# Mutating a minibinder against a DUF1828 protein

The site on this DUF1828 domain-containing protein from Oscillatoriales mixes exposed hydrocarbon with many charged groups, mostly acidic. A binder has to cover the nonpolar patches without stripping water from charges and leaving them unpaired. All structures and binding effects here come from computation, not experiment.

Target sequence: MSSNPRFEIKLKERNLENIAPPPDDPLGELSDFELGIRKFCYEYDRQVSVRVSHEEYLVFLDPDICLIIEDDLPKLIAEIEKGQAIELKFAESCWIIIKLVPNGNGIKCYLREFGYSTDEKLVFLNKQQVLDELRGFLIELMDMAVNLGYIRLEDKNDFIKPAFSDSRVLV

Starting minibinder, 77 residues: SRLAKDASKVIFLSQSFMRRNGVTDEDFKKEITKDTIEEMKKYFEKYGDSDEDDSDIVILIFLKMREKIIEYIEENQ

Here is the predicted structure of the unmutated complex.
Amino acid sequence: MSSNPRFEIKLKERNLENIAPPPDDPLGELSDFELGIRKFCYEYDRQVSVRVSHEEYLVFLDPDICLIIEDDLPKLIAEIEKGQAIELKFAESCWIIIKLVPNGNGIKCYLREFGYSTDEKLVFLNKQQVLDELRGFLIELMDMAVNLGYIRLEDKNDFIKPAFSDSRVLV
Amino acid sequence: SRLAKDASKVIFLSQSFMRRNGVTDEDFKKEITKDTIEEMKKYFEKYGDSDEDDSDIVILIFLKMREKIIEYIEENQ
């Protein structure tokens, strides 16, 4: 297998059909952007492979990844950059929580079931590799959502900004 | 509001689960929406607004809705 543990997150093959009505906003609480992201994830629905070292989790773009985006994925990325711990939670697919705890140039990655767990696994990851992977995935999804007409380019640019607000920006 | 935003997430999770399981009954979908709001209200009444991570609340209430949806599926197969 790999001599260097990696964190990977990849879109997989598209699901075959979506026969139910698209997501709505029955409580009237969603912005156009939020509803657009839900519609994108619903209509573009794919499995997503999340790999930590030799462990692979297959989750769904709708709703697992969509909820992570709504819980402000760009801000979570910014927190990792600042050395703050974050959690990725996959409620529907596998009840897995991936906890990422930055420590210098590395990340302690804890894998456990949601709720309580007797089987917590610890993997040591490279911080920059995790950031690169999360940023790349965020951009890939947001660009798709813009290109397919679900969200506006201006709204995407505002949304992703915290993930790239490193003071070392070389524009 | 925070209650409405969290309830919206539970409804979203529930709708996705119902779709994957072929549940198309619109009256039942409305029932899940109402039950979600009720459970969210009960939670905030009991525990107040002291949660550091609202995603745990959303997931816990979704699991209750998921159980109701599974029961519906089993009763209507």
């Amino acid at each position: 297998m790999s001599s260097n543990p990696r964190f990977e997150i990849k879109l997989k093959e598209r699901n075959l059909e979506n026969i139910a009505p698209p997501p709505d906003d029955p409580l009237g609480e969603l912005s156009d952007f939020e509803l657009g992201i839900r519609k994108f994830c619903y209509e573009y629905d794919r499995q997503v492979s999340v790999r930590v070292s030799h462990e692979e989790y297959l989750v769904f773009l709708d709703p697992d990844i969509c909820l992570i985006i709504e819980d402000d994925l760009p801000k979570l990325i910014a927190e990792i950059e600042k050395g703050q711990a974050i959690e990725l939670k996959f409620a529907e697919s596998c009840w897995i929580i991936i906890k990422l705890v930055p420590n210098g140039n590395g990340i302690k990655c804890y894998l456990r079931e949601f709720g309580y767990s007797t089987d917590e696994k610890l993997v040591f990851l490279n911080k920059q590799q995790v950031l690169d992977e999360l940023r790349g995935f965020l951009i890939e999804l947001m660009d798709m959502a813009v290109n397919l007409g679900y969200i506006r380019l201006e709204d995407k640019n505002d949304f992703i900004k915290p993930a790239f607000s490193d003071s070392r920006v070389l524009v | 509001s925070r209650l409405a935003k969290d309830a919206s997430k539970v409804i979203f999770l529930s709708q996705s689960f119902m779709r994957r399981n072929g549940v198309t009954d619109e009256d039942f979908k409305k029932e899940i929406t109402k039950d979600t709001i009720e459970e969210m209200k009960k939670y905030f009444e009991k525990y107040g607004d002291s949660d550091e991570d609202d995603s745990d609340i959303v997931i816990l209430i979704f699991l209750k809705m998921r159980e109701k949806i599974i029961e519906y599926i089993e009763e209507n197969q």

Binder helix 1 runs across target Arg38, Asp62, Pro63 and Leu67. Helix 2 reaches target Leu27, and helix 3 meets target Lys89, Ala91, Trp95 and Phe114. All mutations are in the binder. Each mutant is built from and compared with the reference, the best design so far, initially the starting sequence.

## p.Phe17Asn + p.Ser55Gln + p.Asp56Tyr

This mutant is expected to reduce affinity sharply, and it cannot be placed reliably on the target. In the reference, binder Phe17 rests against target Glu92, while binder Ser55 hydrogen-bonds to target Lys89 and binder Asp56 pairs with its charge. Losing the ring or the acid could each matter.

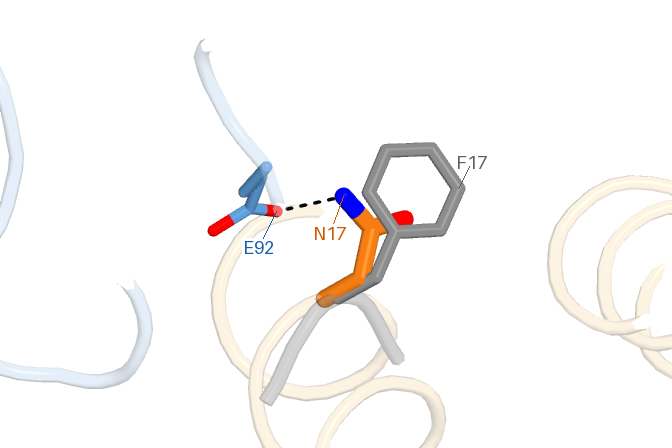
p.Phe17Asn near target Glu92, with the old side chain gray, the new one orange and target residues blue. Dashes in these pictures mark polar contacts in a single prediction; a bond that most other predictions lack is treated as absent in the text.

## p.Phe12Leu

Leucine here is expected to enhance affinity, and the mutant becomes the reference. Like the phenylalanine, this helix 1 residue contacts target Arg38, Pro63 and Cys66, but it also reaches target Leu67. A smaller, branched side chain may fit the patch better than a flat ring. Binder Arg19 loses contact with target Ala20.

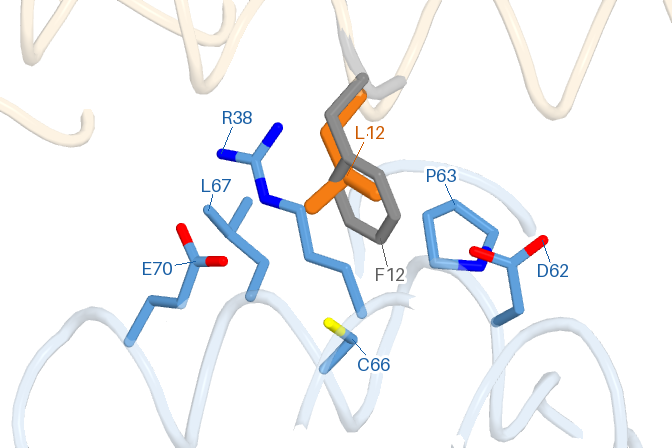
p.Phe12Leu among target Arg38, Pro63, Cys66 and Leu67.

## p.Ser16Leu + p.Arg20Asn + p.Phe62Val

A large reduction in affinity is expected, with no dependable binding mode. In the reference, binder Ser16 hydrogen-bonds to target Asp62. Binder Arg20 pairs with target Asp45, lies against target Phe60 and bonds to the target Asp62 backbone. Removing a hydroxyl and a positive charge plausibly leaves these acids poorly satisfied. Binder Phe62 only grazes target Ala91 and Glu92.

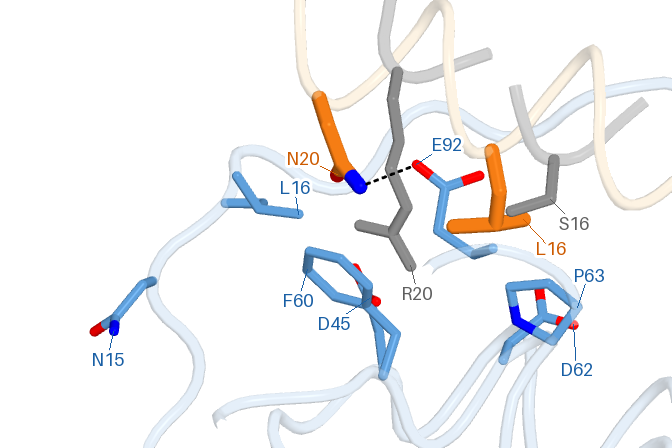
p.Arg20Asn and p.Ser16Leu near target Asp45, Phe60, Asp62 and Pro63.

## p.Gln15Tyr

The mutation is expected to reduce affinity greatly. Binder Gln15, on helix 1, only brushes target Asp24, whereas tyrosine bonds to the backbone of target Pro21 and meets target Pro22, Pro23 and Tyr42. These added contacts do not explain the loss.

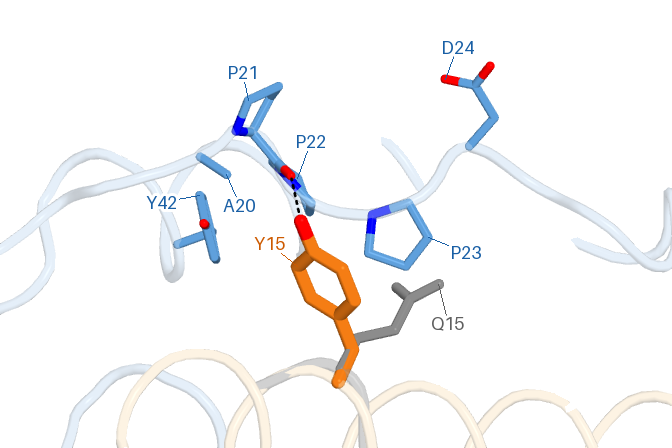
p.Gln15Tyr beside target Pro21, Pro22, Pro23, Asp24 and Tyr42.

## p.Ala4His + p.Ser8Leu + p.Phe17Arg

Together, these helix 1 mutations are expected to reduce affinity severely, and the binder's placement becomes uncertain. In the reference, binder Ala4 sits against target Glu29, binder Ser8 hydrogen-bonds with target Arg38, and binder Phe17 contacts target Glu92. Crowding at the two small positions is one possible cause, and loss of the serine hydroxyl is another.

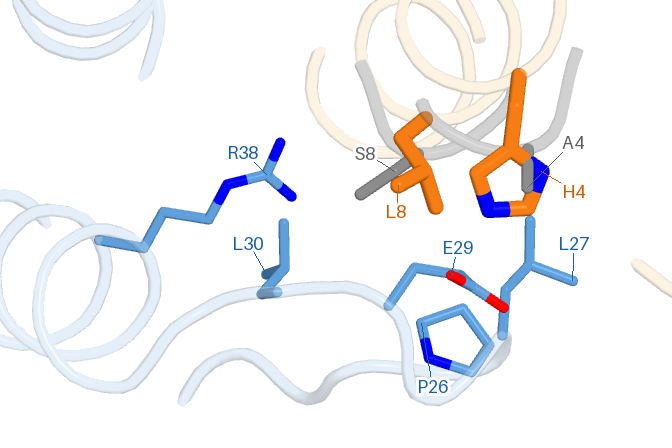
p.Ser8Leu and p.Ala4His near target Leu27, Glu29 and Arg38.

## p.Ala7Asn + p.Arg19Glu + p.Phe62Met

Affinity is expected to fall steeply, and no trustworthy complex emerges. Binder Arg19 had lain against target Tyr42 and formed salt bridges with target Asp45 and Asp62, so glutamate would probably be repelled. Binder Ala7 and Phe62 had made only marginal contacts, although their replacements may contribute.

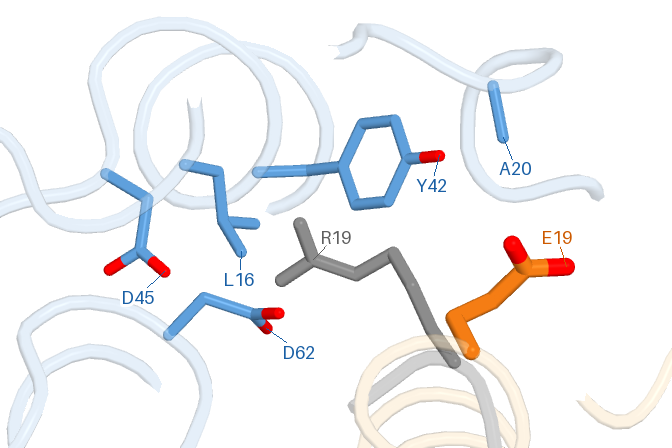
p.Arg19Glu, overlaid on the reference pose, near target Tyr42, Asp45 and Asp62.

## p.Lys5Arg

This exchange is expected to leave affinity essentially unchanged, so the reference stays. Binder Lys5, early in helix 1, forms a salt bridge with target Glu34, while arginine finds no lasting partner. The bridge appears dispensable, as solvent-exposed ion pairs often are.

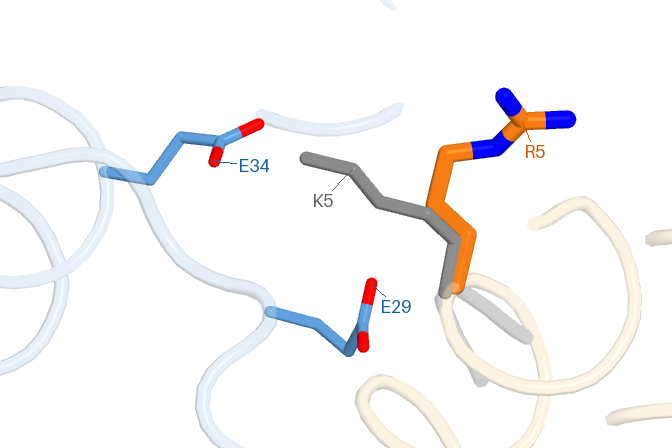
p.Lys5Arg near target Glu29 and Glu34.

## p.Lys5Arg + p.Asp6Leu + p.Ile70Leu

The combination is expected to enhance affinity, and all three mutations enter the reference. Binder Arg5 gives up the bridge to target Glu34 and merely skims target Glu29. Binder positions 6 and 70 have no persistent target contact before or after, so contacts do not account for the gain. Because p.Lys5Arg alone is neutral, the leucines are probably involved, perhaps by stabilizing helices 1 and 3 or by removing a negative charge.

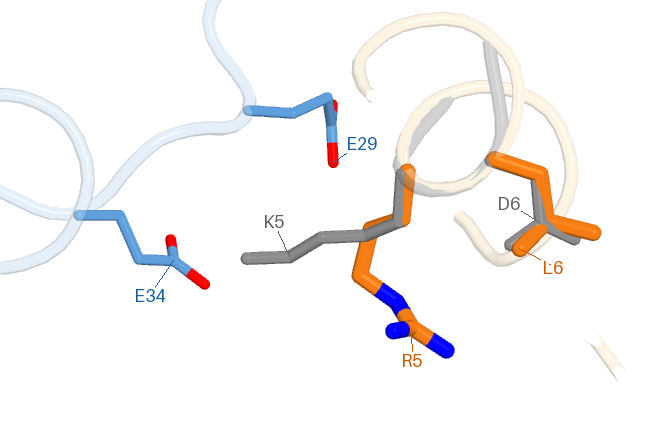
p.Lys5Arg and p.Asp6Leu, with target Glu29 and Glu34.

## p.Gln15Tyr + p.Thr33Ile + p.Leu63Phe

Enhanced affinity is expected, making this mutant the new reference. On helix 3, binder Phe63 keeps the leucine's contact with target Trp95 and adds target Ala91 and Phe114. On helix 2, binder Ile33 reaches target Pro26, which threonine did not. Binder Tyr15 loses the hydrogen bond that glutamine makes to target Asp24 in the preceding reference, and only grazes target Asp24 and Pro26.

Wider nonpolar coverage is a plausible source of the gain, but no mutation can be credited individually. The tyrosine, unfavorable alone in an earlier reference, sits differently here and may simply be tolerated.

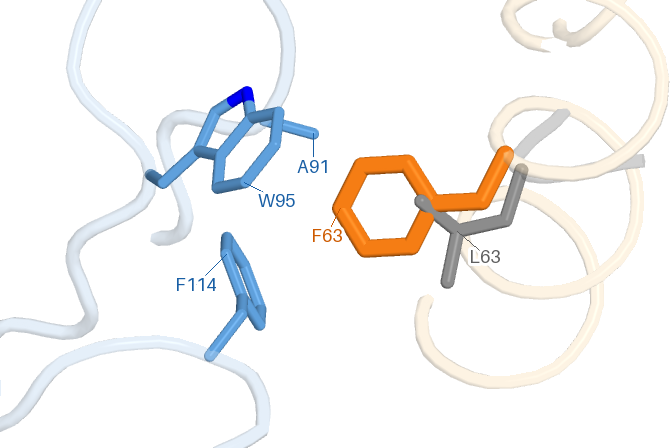
p.Leu63Phe beside target Ala91, Trp95 and Phe114.

## p.Arg19Glu + p.Phe62Met + p.Arg66Met

These mutations are expected to reduce affinity substantially. Binder Glu19 still contacts target Tyr42 but lacks the arginine's salt bridges to target Asp45 and Asp62, and binder Ser16 also loses its bond to target Asp62. Binder Met62 lets go of target Glu92, while binder Met66 preserves the contact with target Trp95. Charge reversal is the likeliest cause, although both mutants carrying it also contain p.Phe62Met.

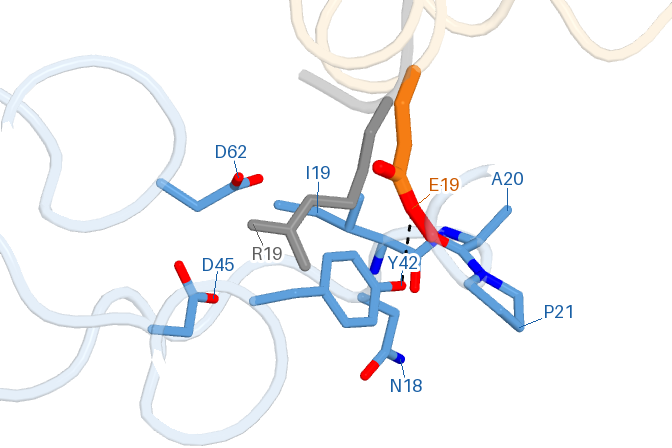
p.Arg19Glu near target Ala20, Tyr42, Asp45 and Asp62.

## p.Lys9Phe + p.Ser16Thr + p.Arg66Pro

The expected result is a major reduction in affinity, and the complex is poorly defined. Binder Lys9 had laid its hydrocarbon stem against target Leu67 and paired with target Asp71, a dual role that phenylalanine cannot fill. Threonine adds a branch where binder Ser16 fits against target Asp62 and Pro63. Proline may distort helix 3 where binder Arg66 met target Trp95.

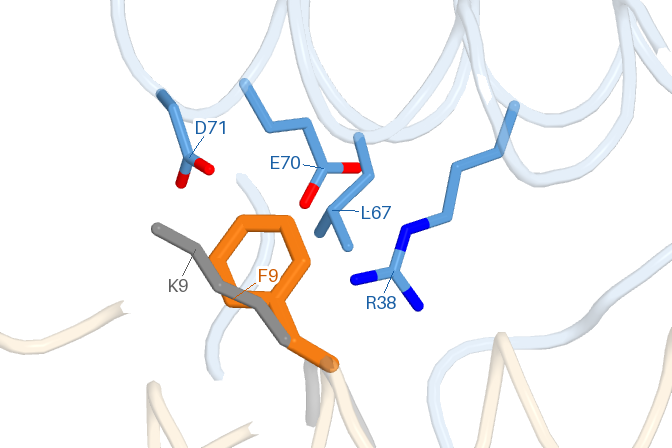
p.Lys9Phe, overlaid on the reference pose, near target Leu67, Glu70 and Asp71.

## p.Ser16Glu + p.Lys29Leu + p.Ile59Ala

This set is expected to reduce affinity by a wide margin. Binder Glu16 replaces a hydrogen bond to target Asp62 with a nearby like charge. Binder Ala59 no longer reaches target Lys89, Ala91 or Phe114, and binder Leu29 gains only a glancing contact with target Pro23. Repulsion and lost packing probably outweigh the new contacts elsewhere, including a salt bridge from binder Lys9 to target Glu70.

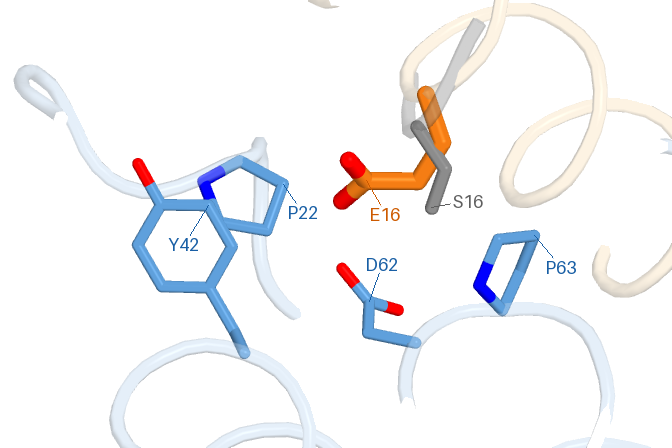
p.Ser16Glu beside target Asp62 and Pro63.

## p.Ser8Phe

On its own, this mutation is expected to reduce affinity strongly. The ring meets target Asp25, Pro26, Leu30 and Arg38. The backbone hydrogen bond with target Arg38 survives, but the side-chain bond is lost. Binder Ile11 also separates from target Pro26 and Leu27, and binder Leu12 from target Arg38, suggesting that the added bulk displaces helix 1.

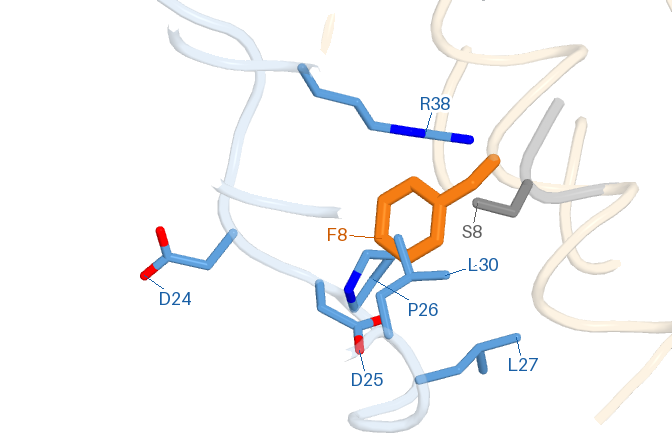
p.Ser8Phe among target Asp25, Pro26, Leu30 and Arg38.

## p.Arg5Gln + p.Leu13Trp + p.Phe62Leu

Here affinity is expected to drop considerably. Binder Gln5 remains peripheral, and binder Trp13 adds target Ala91 to the leucine's contacts with target Pro63 and Leu67. However, binder Leu62 and Phe17 both lose target Glu92, binder Phe63 loses target Ala91, and binder Leu12 loses target Cys66. The large indole may push its neighbors away, or the missing ring at binder position 62 may loosen them.

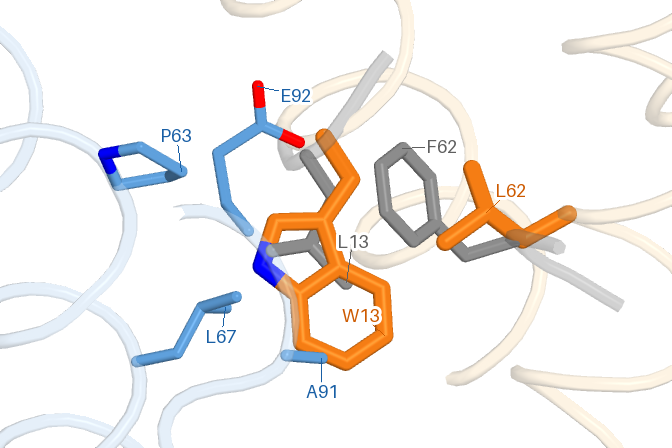
p.Leu13Trp and p.Phe62Leu near target Pro63, Leu67, Ala91 and Glu92.

## p.Ser8Val + p.Ser16Asn + p.Phe62Val

The mutant is expected to reduce affinity markedly and adopts no reliable position on the target. It removes the binder hydroxyls that bond to target Arg38 and Asp62, along with the ring against target Glu92. Even modestly larger side chains may fit the serine sites poorly, though the three effects cannot be separated.

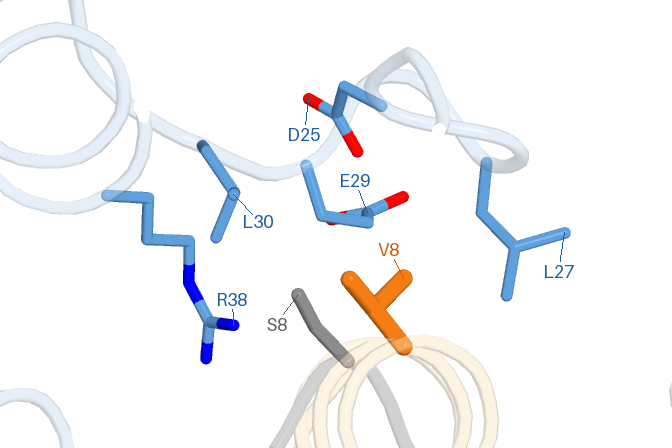
p.Ser8Val near target Leu27, Leu30 and Arg38.

## The resulting design

The best design carries p.Lys5Arg + p.Asp6Leu + p.Phe12Leu + p.Gln15Tyr + p.Thr33Ile + p.Leu63Phe + p.Ile70Leu. Its interface is modelled with confidence, and its expected affinity is far above that of the start.

Final sequence: SRLARLASKVILLSYSFMRRNGVTDEDFKKEIIKDTIEEMKKYFEKYGDSDEDDSDIVILIFFKMREKILEYIEENQ

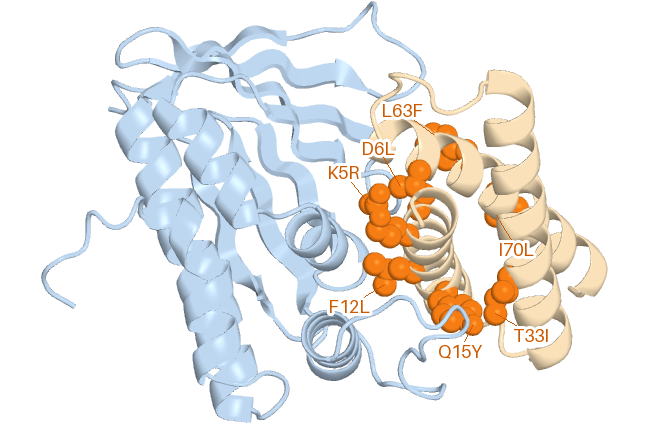
The final complex, with the target pale blue, the binder pale orange and side chains that differ from the start as orange spheres.

## What the target wants

The predictions favor small hydroxyl side chains at binder positions 8 and 16, facing target Arg38 and Asp62. They favor arginines at binder positions 19 and 20 for the acidic patch around target Asp45, and binder Lys9 for target Leu67 and Asp71. Binder Asp53, Ser55 and Asp56 complement target Lys89.

Between these polar anchors, the favored side chains are nonpolar and matched to the space available. Binder Leu12 and Leu13 cover target Pro63 and Leu67, while binder Ile11, Ile33 and Ile37 cover target Pro26 and Leu27. Binder Ile59 and Phe63 fill the area around target Ala91, Trp95 and Phe114, and binder Phe17 and Phe62 rest against target Glu92.

The predictions argue against bulk at binder positions 8, 13 and 16, acids facing target Asp45 or Asp62, smaller residues at binder positions 59 and 62, and proline in helix 3. Of these preferences, only leucine over phenylalanine at position 12 and serine over phenylalanine at position 8 rest on single mutations; the others are inferred from contacts and combined mutants. Additional contacts are favored only when the existing fit survives them.